The starting design is a nanobody modelled against an extensin-like C-terminal domain-containing protein from Hyphomicrobiales, where it lies across a helix and the neighbouring loops. All structures and binding outcomes described here come from computation, with none measured in the laboratory.

Target sequence: MRKRWLMRQGGCAVIVAAGLASIGGPAGGREARPATTLLPPPRPTSLPAAAPIPAPAPPAAPVSAEPAATEGSACLRILTGMAGNQIRPAVPTAKPEAEDCRVVDAVVVEALAVRTPSGQAQVRLLPPPTVSCELARAISLWLDTSLQPLARGAFTRELTALRVGGGHECRRRNRQTQGQLSEHATGRALDIFAFQIGDEKQGGVAVSVERPNGLEQVRFLDAVRQSACGAFMTVLGPGSDAAHANHLHVDIQQRRAASSRFCQ

Starting nanobody: DVQLVESGGGLVQPGGSLRLSCAASESSIAGIRMAWYRQGPGEQRELVAVILSDDRTLYADSVKGRFTISRDNAKNMVYLLMSNLRPEDTAVYYCNRLWWRPWGQGTQVTVSS

Residues are numbered sequentially along each chain, without an antibody numbering scheme. The binder's framework residue L47 and CDR2 residues V50 and L58 gather around target L215. In CDR3, L98, W99 and R101 follow the target helix from V218 to Q226, while R33 in CDR1 reaches the preceding target loop. Each design is made from the best so far, called the parent sequence, and compared with it.

The first design carries W99D, replacing a tryptophan that rests against target L221, D222, R225 and P238. The mutation is predicted to destabilize the complex. The binder sits differently, with D99 near target D222, so lost packing and charge repulsion probably both contribute.

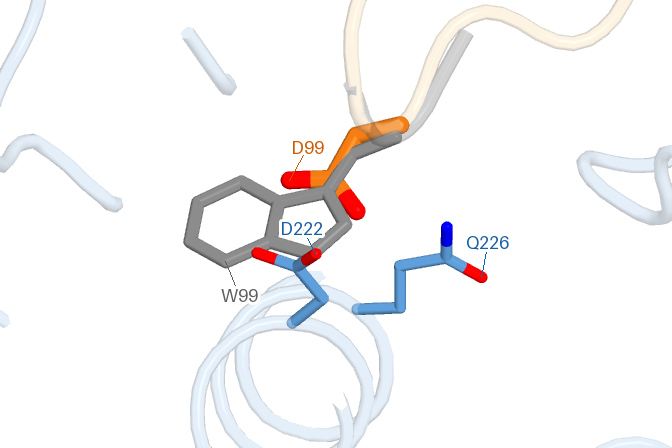
W99D near target D222 and Q226, with the old side chain gray, the new one orange and target residues blue. Throughout, dashed lines are the polar contacts of just the one model drawn; some don't hold up in repeat predictions, and the text doesn't count them.

Next door, W100Y changes the residue lying against target Q264. The calculation shows no real preference. The binder shifts and Y100 only grazes target P42, suggesting that the Q264 contact is dispensable.

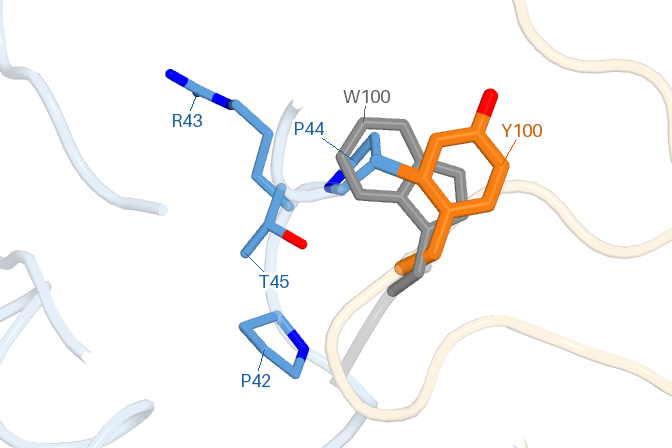
W100Y with target P42, R43, P44 and T45.

R33W removes an arginine that hydrogen-bonds to the backbone of target V209 and E210 and leans on E210 and P238. This design is favored by the calculation and becomes the parent sequence. In a new pose, W33 sits against target P212 and P238. Proline rings pair well with aromatic faces, which may outweigh the lost hydrogen bonds.

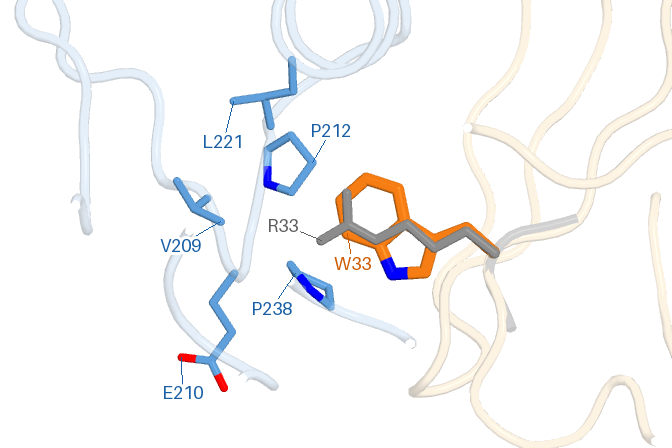
R33W with target V209, E210, P212, L221 and P238.

V50F+L98Q+R101E alters three residues facing the target helix: V50 touches L215, L98 meets V218 and D222, and R101 brushes Q226. Together they are predicted to destabilize the complex severely. No reliable placement of the binder emerges, so new contacts cannot be read. Crowding at 50 or lost nonpolar packing at 98 is plausible, but neither is isolated.

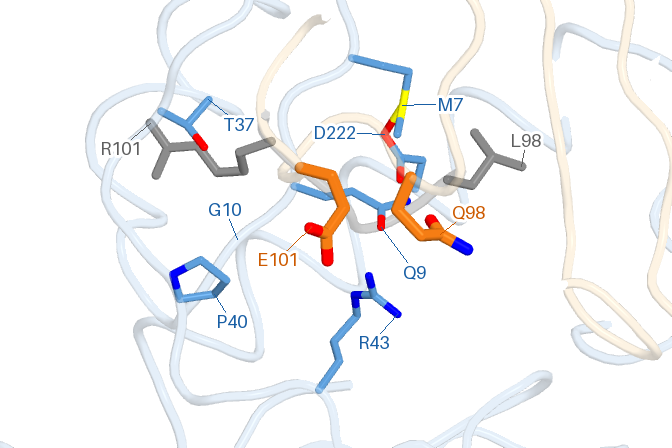
R101E and L98Q laid onto the parent's pose, with target residues including Q9, R43 and D222.

I29V trims a CDR1 side chain that has no consistent target contact. Predicted stability is essentially unchanged, and as with any tie, the parent sequence stays. The pose differs, but V29 also lacks a partner, which probably explains the indifference.

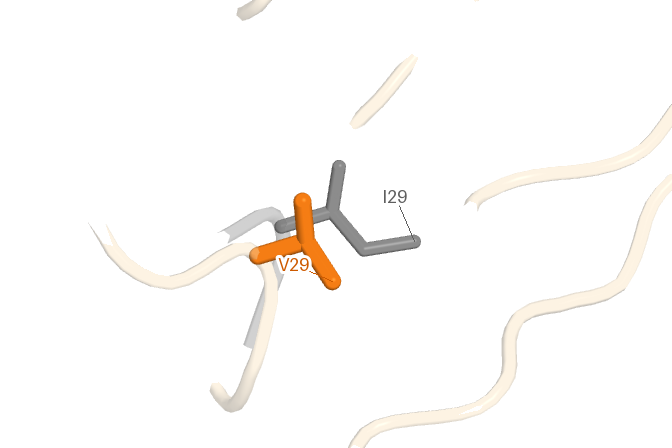
I29V, with no target residue close enough to draw.

In CDR2, D54E lengthens an aspartate that forms a salt bridge with target R211. The calculation rates the two sequences alike. The binder repositions and E54 keeps no steady contact, so the bridge seems to contribute little, as is common when water competes for the charges.

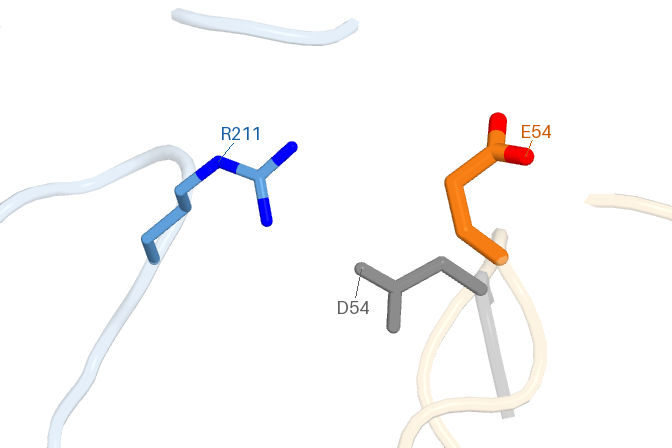
D54E beside target R211.

V50A+D54E+R56F combines that mutation with changes to V50, a partner of target L215, and R56, which hydrogen-bonds to the backbone of target P212 near the like-charged R211. The design is strongly disfavored. In the altered pose, F56 lies against target R211 and P212, while A50 and E54 have no lasting contacts. Since D54E alone is neutral, lost packing at 50 is a reasonable suspect, though R56F may contribute.

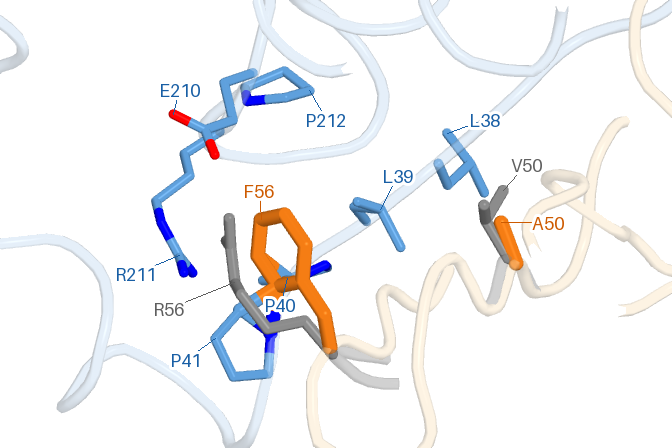
R56F and V50A with target residues including E210, R211 and P212.

In S27I+L58V+L98H, the old serine has no regular partner, L58 covers target G214 and L215, and L98 meets target V218 and D222. A large destabilization is predicted. The pose changes, with I27 still unengaged and V58 keeping the leucine's partners. H98 hydrogen-bonds to D222 but leaves V218, possibly a poor exchange, although the mutations cannot be separated.

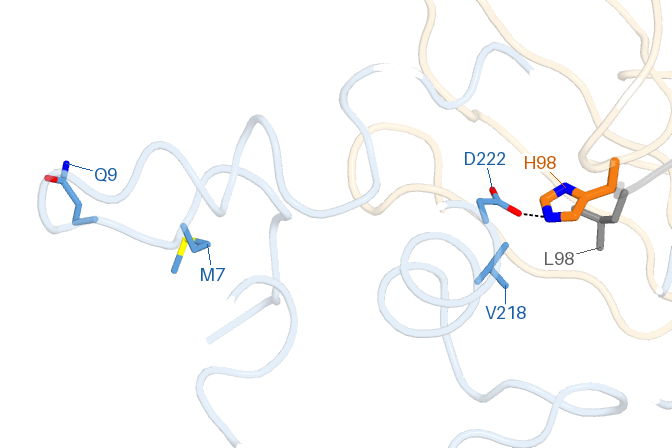
L98H with target M7, Q9, V218 and D222.

L58Y puts an aromatic ring where leucine covers target G214 and L215. It is neither favored nor disfavored. In a different pose, Y58 keeps those partners, adds target N213 and hydrogen-bonds to the backbone of P212 and G214. The new bonds may only repay the cost of removing water from these polar groups.

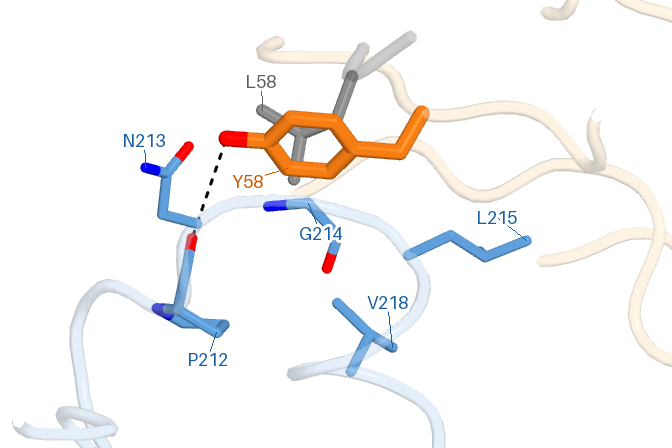
L58Y with target P212, N213, G214, L215 and V218.

R101W replaces the arginine that brushes target Q226. The modelled complex is about as stable as before. The binder resettles without W101 finding a partner, suggesting that this position is peripheral.

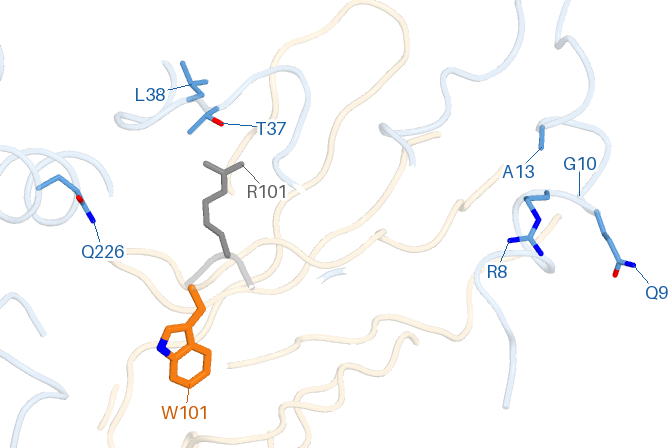
R101W with target residues including Q9, T37 and Q226.

G31H+R56I+R101F changes two residues with glancing contacts, G31 at target G239 and R101 at target Q226, along with R56, which bonds to target P212 beside R211. The calculation again finds little difference. In the new pose, H31 and F101 are unengaged and I56 rests on R211. Relief of charge repulsion may offset the lost hydrogen bond.

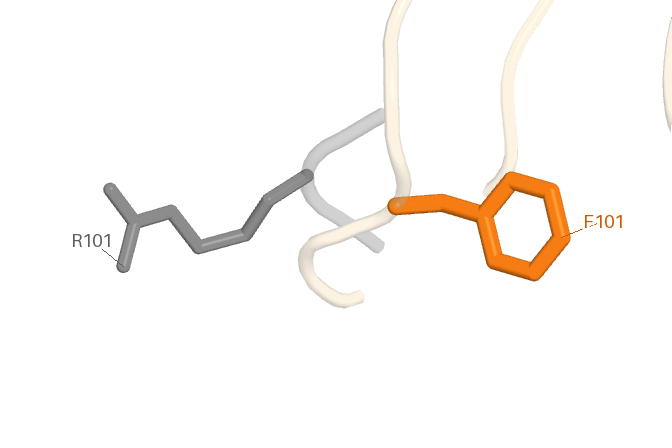
R101F, with no target residue within drawing range.

D54S removes the charge that pairs with target R211. Predicted stability holds level. The pose changes and S54 has no persistent contact, further evidence that the salt bridge is optional.

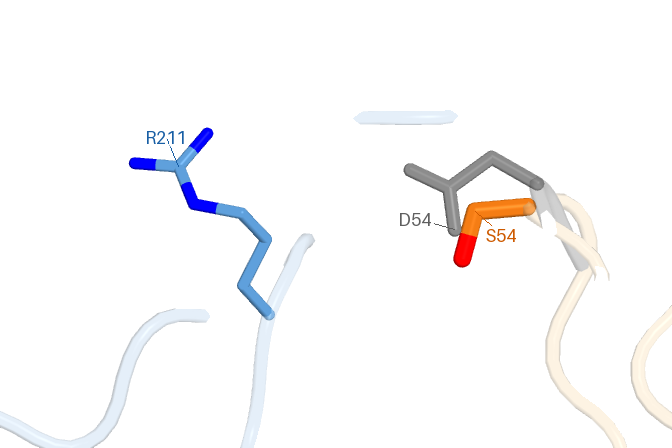
D54S beside target R211.

G31A adds a methyl group where the binder skims target G239. The predicted effect is negligible. Although the binder sits differently, A31 still only skims G239, so the methyl apparently finds nothing to fill.

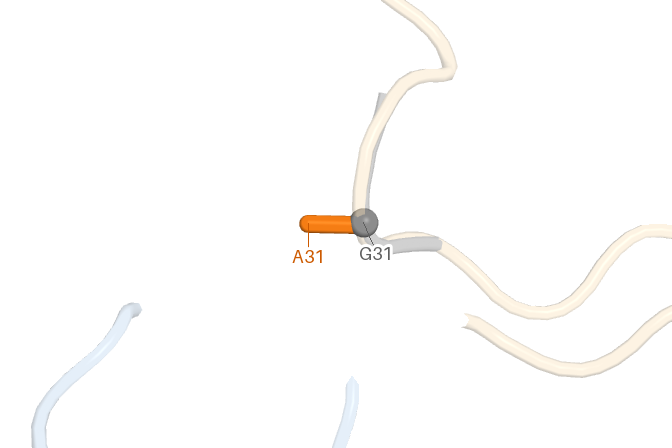
G31A, with no target residue near enough to show.

S27I+V50L+D54N changes the unengaged S27, the valine against target L215 and the aspartate paired with target R211. The calculation disfavors it heavily. In a changed pose, L50 reaches both L215 and V218 of the target, while I27 and N54 hold no steady contacts. These contacts do not explain so large a loss. Position 54 has tolerated other mutations, so position 50 may need valine's compact, branched shape, but S27I cannot be excluded.

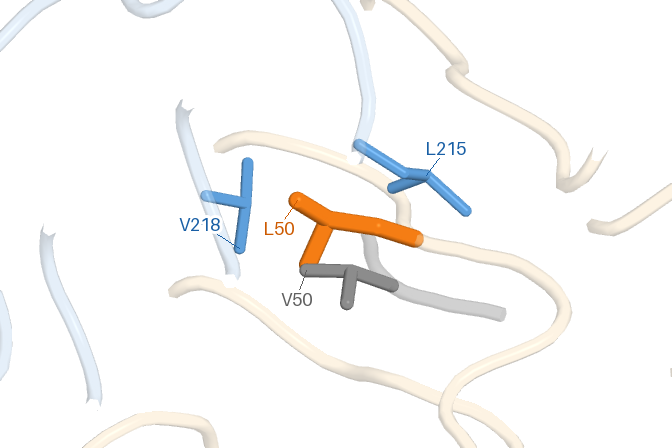
V50L with target L215 and V218.

L98Y enlarges the residue lying on target V218 and D222. It comes out even with the parent sequence in the calculation. With the binder repositioned, Y98 retains both partners, reaches target P238 and hydrogen-bonds to the V218 backbone. Unlike the earlier histidine, it still covers V218, which may be why it is tolerated.

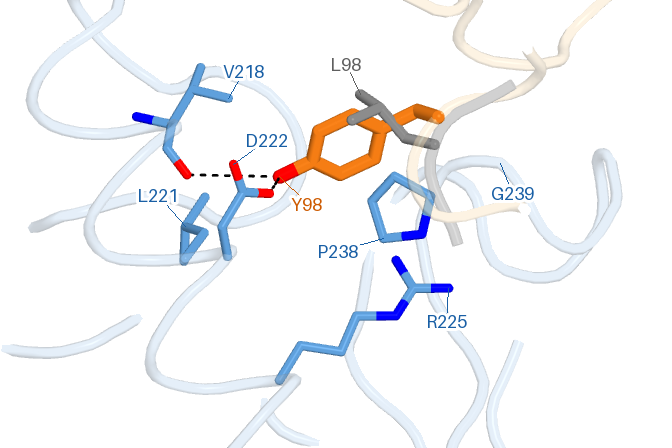
L98Y with target residues including V218, D222 and P238.

In S28P+I32L+L58H, S28 starts without a regular partner, I32 grazes target G239, and L58 covers target G214 and L215. The combination is predicted to stabilize the complex and becomes the parent sequence. In the new pose, L32 settles against G239, and H58 lies along target N213, G214 and L215 while hydrogen-bonding to the backbone of P212 and G214. P28 has no steady contact but might stiffen CDR1. Tyrosine at 58 makes the same bonds without a gain, so they alone are unlikely to explain this one.

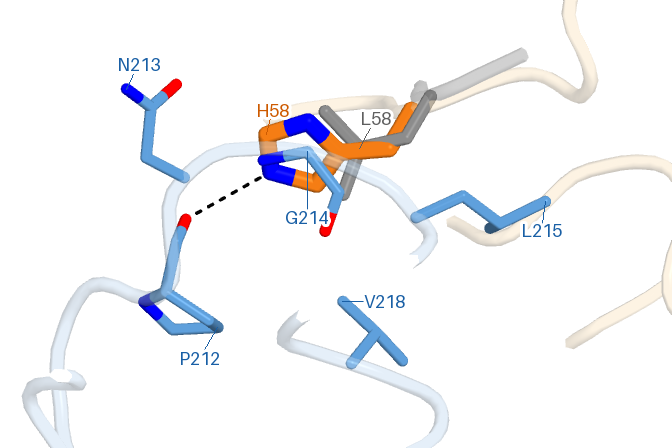
L58H with target P212, N213, G214, L215 and V218.

W33R+R56K+H58L restores two starting residues and swaps one positive side chain for another. Beforehand, W33 contacts target P212, L221 and P238, R56 lies against target R211, and H58 bonds to the target loop's backbone. The design is disfavored by the calculation. The binder shifts, R33 and L58 resume their original contacts, and K56 only brushes target P212 and N213. Elsewhere, binder L32, V50 and L52 lose target G239, V218 and P212 respectively, while binder L47 and L98 gain V218 and R97 bonds to the G239 backbone. A looser fit around P212 is a plausible cause, though no single mutation can be blamed.

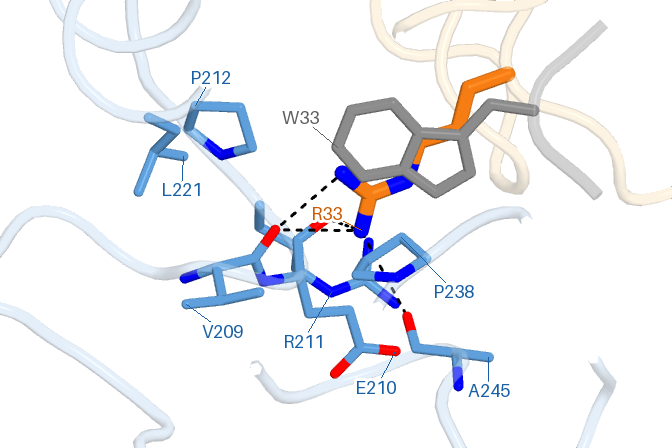
W33R with target residues including V209, E210, P212 and P238.

The best design overall is therefore R33W+S28P+I32L+L58H. It is strongly favored over the start by the calculation, and its interface is predicted with moderate confidence.

Final nanobody: DVQLVESGGGLVQPGGSLRLSCAASESPIAGLWMAWYRQGPGEQRELVAVILSDDRTHYADSVKGRFTISRDNAKNMVYLLMSNLRPEDTAVYYCNRLWWRPWGQGTQVTVSS

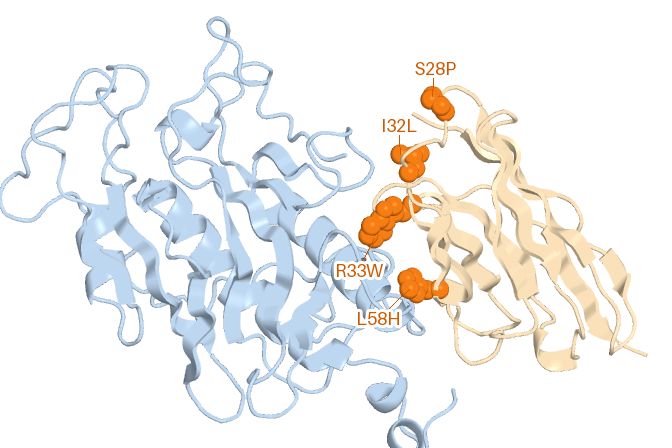
The final complex, with the target pale blue, the binder pale orange and side chains that differ from the start as orange spheres.

Against this target, the predictions favor large aromatic side chains at binder positions 33 and 99. W33 spans target P212, L221 and P238, and W99 lies against target D222, R225 and P238. Both are supported by single mutations. Evidence from combined mutations is less direct, but it points to valine at 50 against target L215 and V218, and to proline at 28, leucine at 32 and histidine at 58 as a set, with L32 on target G239 and H58 along the target backbone from P212 to G214. Position 98 accepts leucine or tyrosine, both of which offer the helix a broad nonpolar surface.

Binder positions 29, 31, 54, 100 and 101 each tolerate the single mutations tried, and extra hydrogen bonds or a salt bridge do not by themselves improve predicted binding. The predictions argue against aspartate at 99 beside target D222 and, more tentatively, against resizing V50 or placing glutamine or histidine at 98.